Minibinder substitutions at a site on nucleotide pyrophosphatase

A phenylalanine on a helix of the target, nucleotide pyrophosphatase, lay against several nonpolar side chains of the starting 64-residue minibinder. It belonged to a hydrophobic patch bordered by charged residues, which the binder covered mainly with its first helix. All structures here, and all verdicts on whether binding rose, fell or held steady, were computed rather than measured.

Target sequence: MRMINYIVSGLPRSGTSMLMQMLKAGGMPVATEEKREADENNPKGYLEIEGIIDRLRENPDLIFRYTGQAIKIIAYGLQYLPPGDYKIIYIERDIEEVLDSIEKMIGKKDTERDKTRKSFTRLNEKIKKEINSRGDIEVLMVNYNDVIQHPEENAKKIYEFIGIQSLDVDKMIYSVDKNLYRQRRVVQGKNE

Starting binder sequence: MELVSNEAGEKDNLELMQIFAFENKNLVVSKKKLKKLFKEYSKTHDGDLNDFLEYVEEKVEEEQ

Predicted structure:
Amino acid sequence: MRMINYIVSGLPRSGTSMLMQMLKAGGMPVATEEKREADENNPKGYLEIEGIIDRLRENPDLIFRYTGQAIKIIAYGLQYLPPGDYKIIYIERDIEEVLDSIEKMIGKKDTERDKTRKSFTRLNEKIKKEINSRGDIEVLMVNYNDVIQHPEENAKKIYEFIGIQSLDVDKMIYSVDKNLYRQRRVVQGKNE
Amino acid sequence: MELVSNEAGEKDNLELMQIFAFENKNLVVSKKKLKKLFKEYSKTHDGDLNDFLEYVEEKVEEEQ
Repeated sequence: MRMINYIVSGLPRSGTSMLMQMLKAGGMPVATEEKREADENNPKGYLEIEGIIDRLRENPDLIFRYTGQAIKIIAYGLQYLPPGDYKIIYIERDIEEVLDSIEKMIGKKDTERDKTRKSFTRLNEKIKKEINSRGDIEVLMVNYNDVIQHPEENAKKIYEFIGIQSLDVDKMIYSVDKNLYRQRRVVQGKNE
Repeated sequence: MELVSNEAGEKDNLELMQIFAFENKNLVVSKKKLKKLFKEYSKTHDGDLNDFLEYVEEKVEEEQ
């Protein structure tokens, strides 16, 4: 039996929490800690482990405690994965939307936005090259807006990629539709 | 970039700081250390993120 590490990743503010919520809705065990409360930027919480990247860097074998679970590790942390057996769902979002979301989170305009764009773009390309070059990593690339606009198609792709037959793909699809419905009613005009 | 002081924004800010320290200064710095240095920096400075990262770089070099 393969002991697979399932990772949800991407740049900060690219929709990693949306994917984690989708997998959880489908019945996938998710690695989480309950300290981080939901807020207007992520109404269902973040489904993450505090300090996971620092912990992984200090003790790489820690990742193997989370086999069979979905774990959120943003792009920066993927460089610390030891040799293993990984399935990574890597979500990308329009860089301008990422930057807009960061400004909303911070509450201020980024006066060095061009530098931020370059840094995030460089990180994204470097990490994608690294994970696609490793023979111990399988990668599924997804697009944030594509998932929102075509949740059935994308949930089915994610279901097939994960390969856990017991996952409920209809609940995965519904998770996306439910979030869009709530976003339109509660936070219209102030979304990420 | 100015930094947000609330707990939720603080965690996201520390994550951004780690990314920028790595991408712009080739520095690997934990969130714990960045939090400590930011607290120290904020007492005496009102710089942007790049100014803070230069401060971090100087502090890391002093420890070497």

That phenylalanine was target F120, and the patch also took in target P12, Y76, I102 and L123. Each candidate was made from the current lead, initially the starting design, and compared with it. All substitutions were in the binder.

1. The first candidate combined L to I at position 16 with Q to N at position 18, both in helix 1. L16 had rested against target I102 and F120, while Q18 had hydrogen-bonded to target D54 and touched Y76. The pair was predicted to weaken binding greatly, and no reliable bound structure emerged. The shorter amide may have fallen short of target D54, although neither substitution was tested alone.

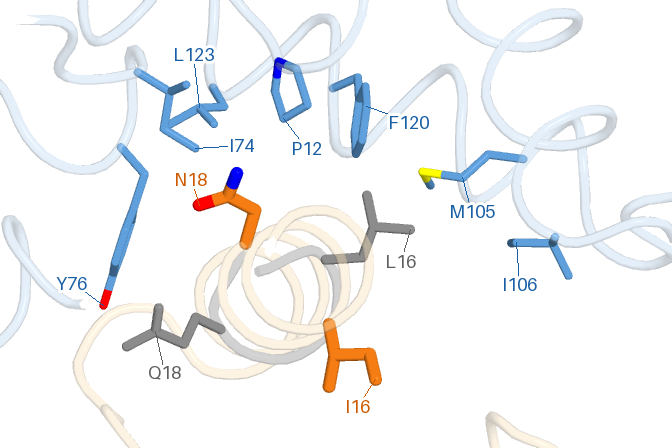
L to I at position 16 and Q to N at position 18, overlaid on the lead's pose, with old side chains gray, new ones orange and target residues, including P12, Y76 and F120, blue. Each close-up shows one of several predicted models, with close polar atoms joined by dashes; the text goes by what most predictions agree on, which may be fewer bonds.

2. A to N at position 8 came with E to L at position 23. Early in helix 1, A8 had only grazed target D39 and R36. Further along, E23 had formed salt bridges with target R122 and K126, a backbone hydrogen bond to R122 and a contact with L123. These substitutions were predicted to be harmful. The binder's placement became uncertain, but leucine cannot pair with positive charges, which offered a plausible cause.

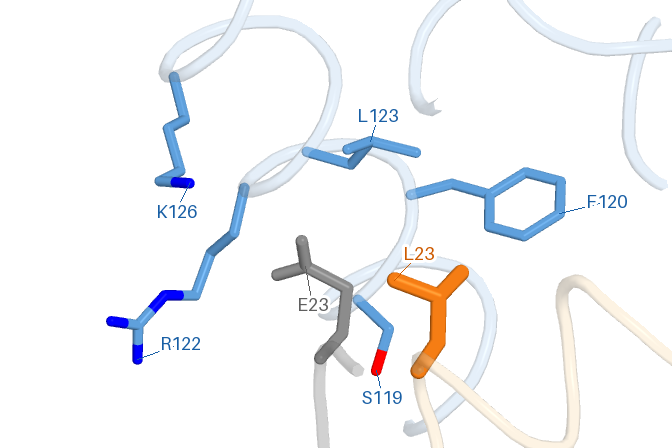
E to L at position 23, beside target S119, R122, L123 and K126.

3. E to M at position 23 was tried alone, replacing the glutamate that had bridged target R122 and K126. It was predicted to weaken binding, and the new contacts could not be assigned with confidence. Methionine is long and flexible but uncharged, so the result suggested that the carboxylate mattered at this basic edge of the site.

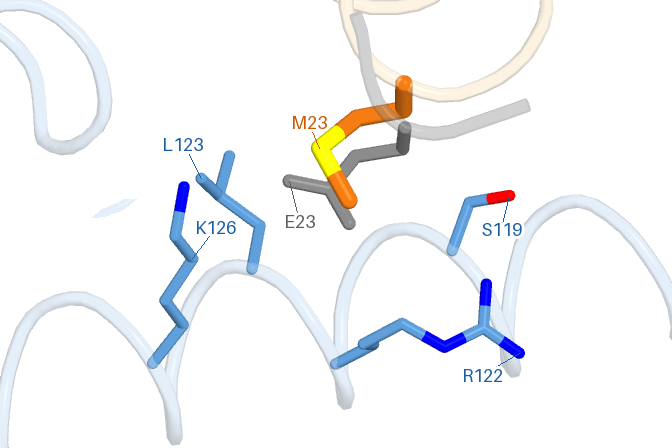
E to M at position 23, with target S119, R122, L123 and K126.

4. Adjacent helix 1 residues became aromatic through E to Y at position 15 and L to Y at position 16. E15 had lain against target I74, and L16 against target I102 and F120. The prediction was for weaker binding, without a dependable pose. The rings may have been too bulky for this stretch of the interface, though the cost could not be assigned to either.

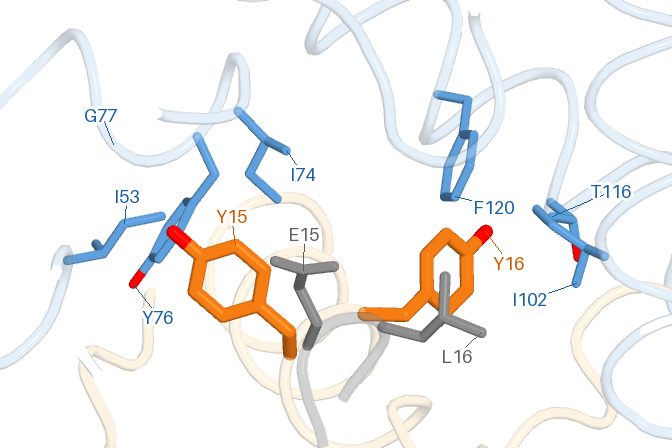
E to Y at position 15 and L to Y at position 16, overlaid on the lead's pose near target I74, Y76, I102 and F120.

5. M to R at position 1 and S to I at position 30 altered separate loops. M1 had contacted target I106, and S30 had brushed target D54 and R57. Together they were predicted to be very harmful. No trustworthy complex resulted, and the modest original contacts did not explain so large a loss.

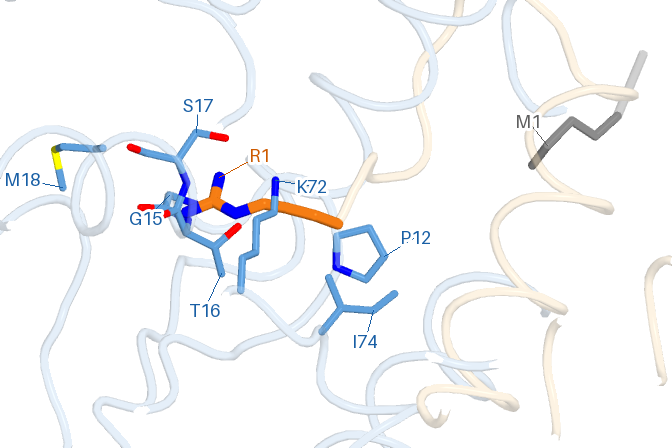
M to R at position 1, overlaid on the lead's pose, with target P12, T16, K72 and I74 among the residues drawn.

6. V to Q at position 29 changed a residue in the loop between helices 1 and 2 that had scarcely reached target R57. This single substitution was predicted to weaken binding sharply, and it left the binder without a well-defined placement. Direct contacts gave little explanation. The valine may instead have helped hold the binder's own loop in shape.

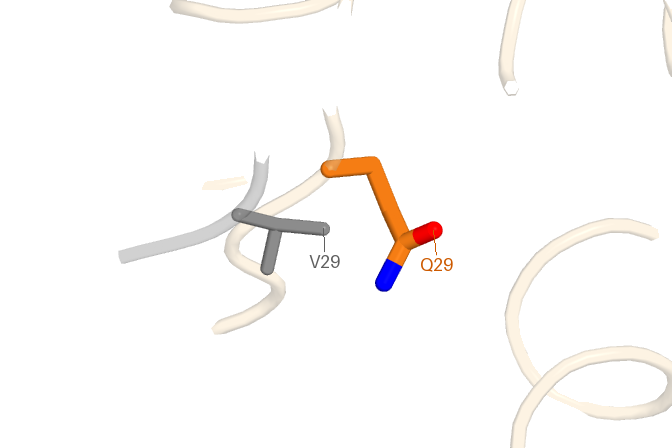
V to Q at position 29, with no target residue near enough to be drawn.

7. F to H at position 20 replaced a helix 1 ring that had sat against target T116, S119 and F120. Histidine was predicted to be harmful. Its contacts remained uncertain, but a polar ring was probably a poor partner for target F120, since burying its nitrogens costs favorable interactions with water.

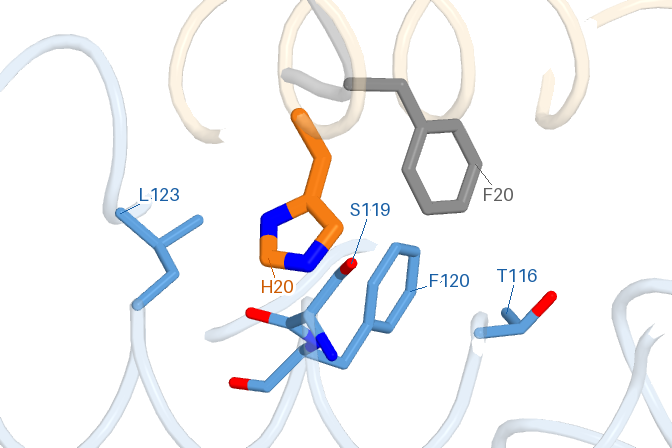
F to H at position 20, overlaid on the lead's pose beside target T116, S119, F120 and L123.

8. L to I at position 16 was paired with F to L at position 20. Both old residues had touched target F120, with L16 also meeting target I102 and F20 meeting target T116 and S119. The pair was predicted to strengthen binding greatly, and this candidate became the current lead. I16 kept the earlier partners and added target P12, while L20 touched only target F120. Elsewhere, binder D12 switched its salt bridge from target R36 to R13, and binder D48 no longer lay close to target E112, although binder E15 now approached the like-charged target E48. The aliphatic pair may have let the helix settle better on the patch. Neither substitution could be credited alone, but I16 was evidently acceptable in this setting, which cast more suspicion on N18 in candidate 1.

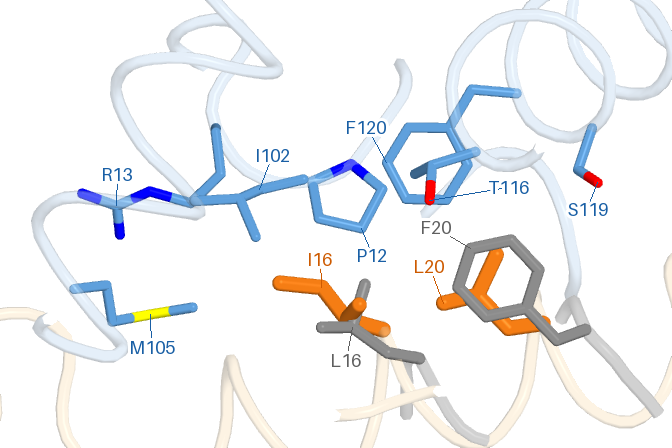
L to I at position 16 and F to L at position 20, near target P12, I102, T116 and F120.

9. K to E at position 11 accompanied E to V at position 23, both in helix 1. In the current lead, K11 had touched target E48, and E23 had retained its salt bridges with target R122 and K126. Binding was predicted to be much weaker. E11 sat near the like charge of target E50, while V23 met target S119, F120 and L123 without any ion pairing. Binder D12 also lost its bridge to target R13. The added nonpolar contact apparently could not offset the poorer match of charges.

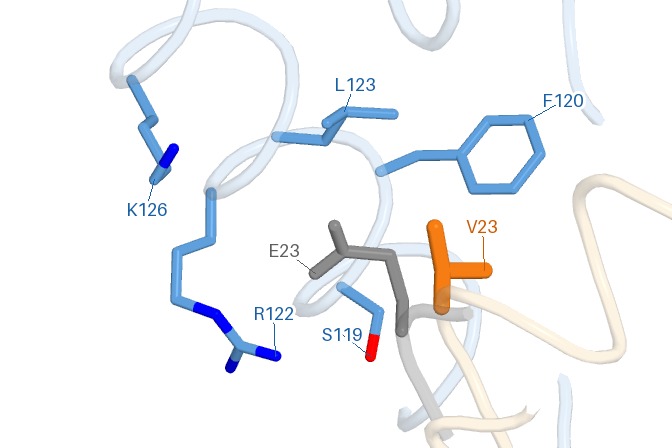
E to V at position 23, among target S119, F120, R122, L123 and K126.

10. K to E at position 11 was next combined with V to D at position 28. K11 had lain against target E48, and the loop residue V28 against target R57. This candidate was predicted to be very harmful. D28 formed a salt bridge with target R57 and a hydrogen bond to target Y76, while E11 again neighbored target E50. Repulsion there, or the cost of stripping water from the aspartate, may have outweighed the new bonds.

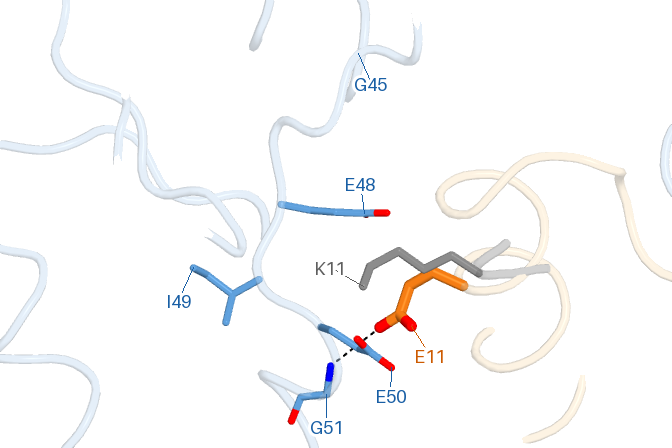
K to E at position 11, near target G45, E48 and E50.

11. L to A at position 20 and N to E at position 24 changed successive turns of helix 1. L20 had contacted target F120, and N24 had touched target K115 and hydrogen-bonded to target S119. A large weakening of binding was predicted, with no credible bound arrangement. Alanine may have left a gap beside target F120, and glutamate may have disrupted the hydrogen bond, but these effects were not separated.

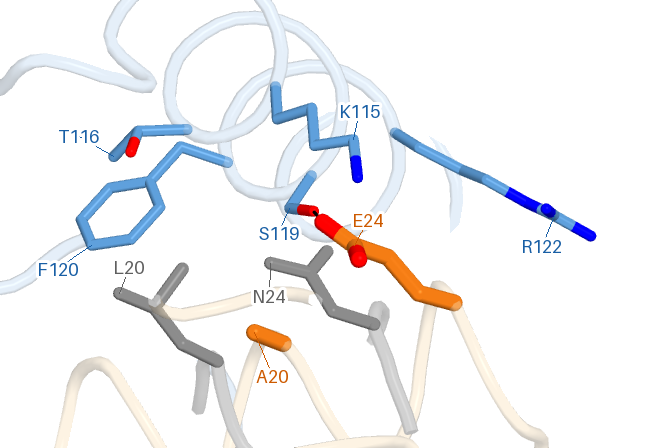
L to A at position 20 and N to E at position 24, with target K115, T116, S119, F120 and R122.

12. N to M at position 13 replaced a helix 1 residue in glancing contact with target M105. The substitution was predicted to be helpful and joined I16 and L20 in the current lead. M13 itself only skimmed target M105 and I106. However, binder L20 gained contact with target T116, and binder D48 hydrogen-bonded to the backbone of target T111, despite nearing the like-charged target D110. Methionine probably suited its nonpolar neighbors, and part of the benefit may have come from a shift in how the binder sat.

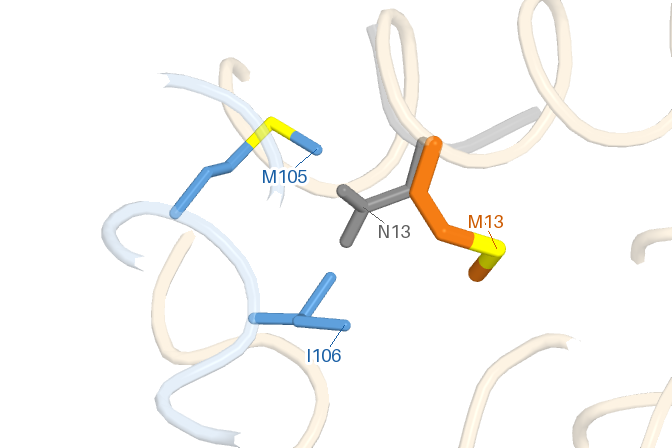
N to M at position 13, beside target M105 and I106.

13. V to W at position 28 and G to Q at position 47 enlarged loop residues. V28 had leaned on target R57, and G47 had just reached target K108. The combination was predicted to weaken binding severely. W28 lay against target D54 and R57, and Q47 made only faint contact with target I106 and K108. Binder N50 gained a hydrogen bond to target D110, but binder D46 lost its salt bridge and backbone hydrogen bond to target K108. Removing glycine may have reshaped that loop, though the bulky tryptophan could also have contributed.

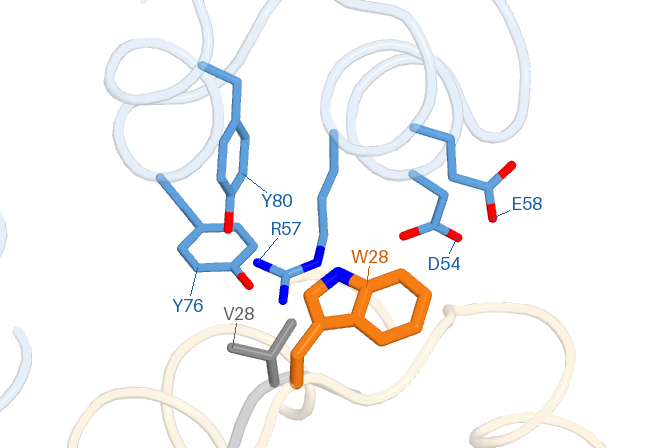
V to W at position 28, near target D54, R57, E58, Y76 and Y80.

14. G to L at position 9 added a side chain where helix 1 had grazed target M105. It was predicted to be harmless but no help, so the current lead stood. L9 made fuller contact with target M105, while binder L20 lost touch with target T116. The gain and the loss may have cancelled.

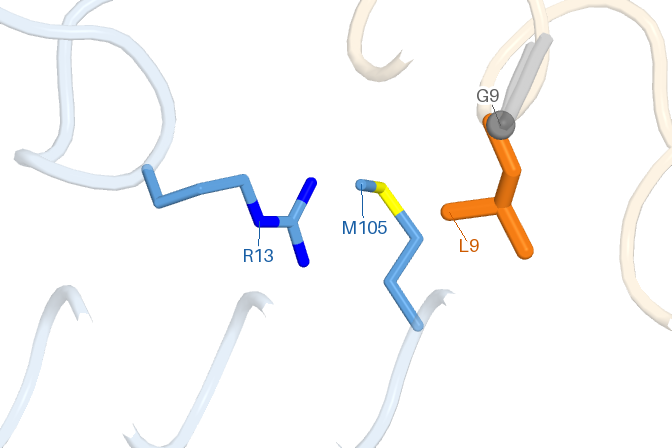
G to L at position 9, with target R13 and M105.

15. K to E at position 11 was tried with S to H at position 30. In the current lead, K11 had formed a salt bridge with target E50, and S30 had rested on target D54. Predicted binding was essentially unchanged, and the pair was not kept. E11 had no consistent partner, while H30 stayed against target D54 and hydrogen-bonded to target E58. Either histidine compensated for the lost bridge, or reversing the charge cost little. The second reading would point to V23 and D28 as the main liabilities in candidates 9 and 10.

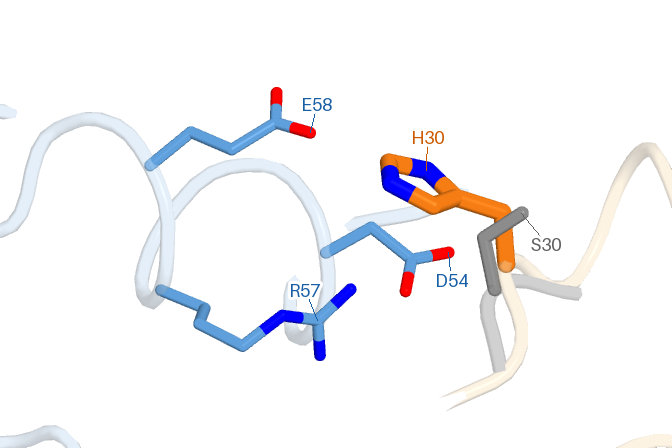
S to H at position 30, beside target D54, R57 and E58.

16. This candidate carried E to S at position 2 and E to S at position 23. E2, in the opening loop, had no lasting target contact in the current lead, whereas E23 had paired with target R122 and K126. The substitutions were predicted to do substantial harm. S2 remained unengaged. S23 hydrogen-bonded to the backbone of target S119 and kept the backbone hydrogen bond to target R122, but lost the salt bridges and the contact with target L123. The missing carboxylate was the likeliest cause, consistent with the other replacements at position 23.

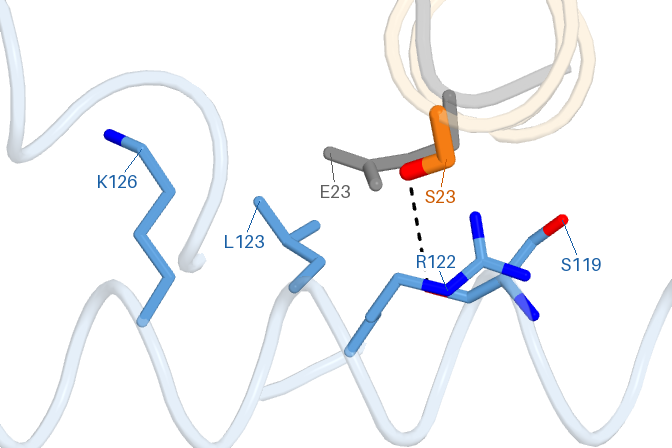
E to S at position 23, with target S119, R122, L123 and K126.

17. K to L at position 31 altered a helix 2 residue whose backbone had hydrogen-bonded to target D54. The change was predicted to be neutral and was not carried forward. L31 preserved that bond, probably because it did not depend on the side chain. Binder D48 gained contact with target K108, while binder S30 lost contact with target D54.

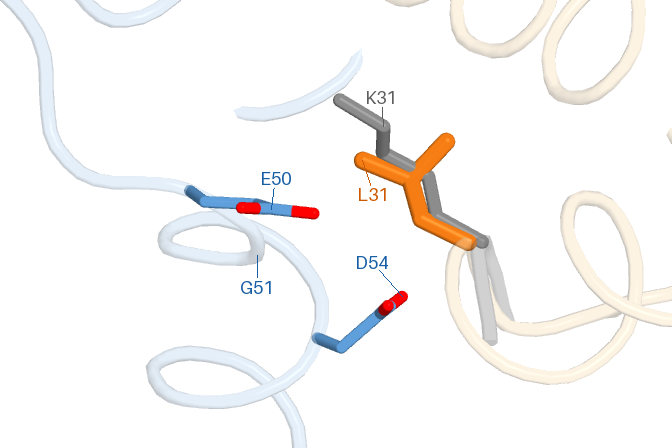
K to L at position 31, near target E50, G51 and D54.

18. L to F at position 3 came with F to H at position 22. L3, in the opening loop, had lacked a regular partner, and F22 in helix 1 had lain against target Y76. Binding was predicted to stay about level, leaving the current lead in place. F3 reached target M105 and I106, and H22 kept the contact with target Y76. Position 22 may have tolerated a polar ring better than position 20, unless the new packing by F3 masked a loss.

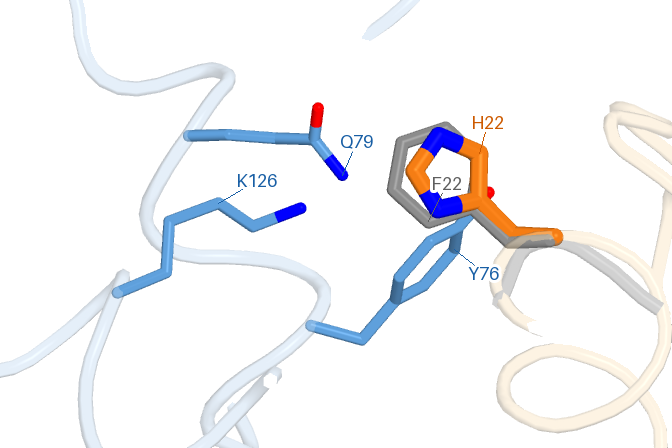
F to H at position 22, beside target Y76, Q79 and K126.

The best design overall was candidate 12, which carried N to M at position 13, L to I at position 16 and F to L at position 20. It was predicted to bind far more strongly than the starting design, and its interface was modelled with confidence.

Final binder sequence: MELVSNEAGEKDMLEIMQILAFENKNLVVSKKKLKKLFKEYSKTHDGDLNDFLEYVEEKVEEEQ

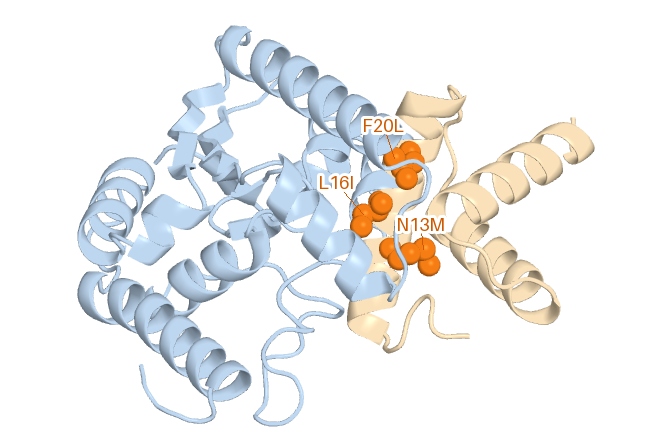
The whole final complex, with the target pale blue, the binder pale orange and the side chains that differ from the start as orange spheres.

The predictions favored a helix with medium-sized aliphatic side chains around target F120. Binder I16, I19 and L20 formed this core and between them also covered target P12, Y76, I102, T116 and L123, although position 19 was never varied. Nearby, methionine was preferred to asparagine at binder position 13, facing target M105 and I106.

Around that core, the clearest preference was for glutamate at binder position 23, opposite target R122 and K126, since every candidate lacking it was predicted to bind more weakly. The favored design also kept polar links from binder D12 to target R13, binder Q18 to target D54, binder N24 to target S119 and binder D46 to target K108. Binder positions 9 and 31 each accepted leucine without predicted gain. The predictions argued against an uncharged residue at position 23, histidine at 20 and glutamine at 29. On the less direct evidence of paired substitutions, they also disfavored tyrosines at 15 and 16, a shorter amide at 18, alanine at 20 with glutamate at 24, arginine at 1 with isoleucine at 30, and replacement of the binder's loop residues V28 and G47.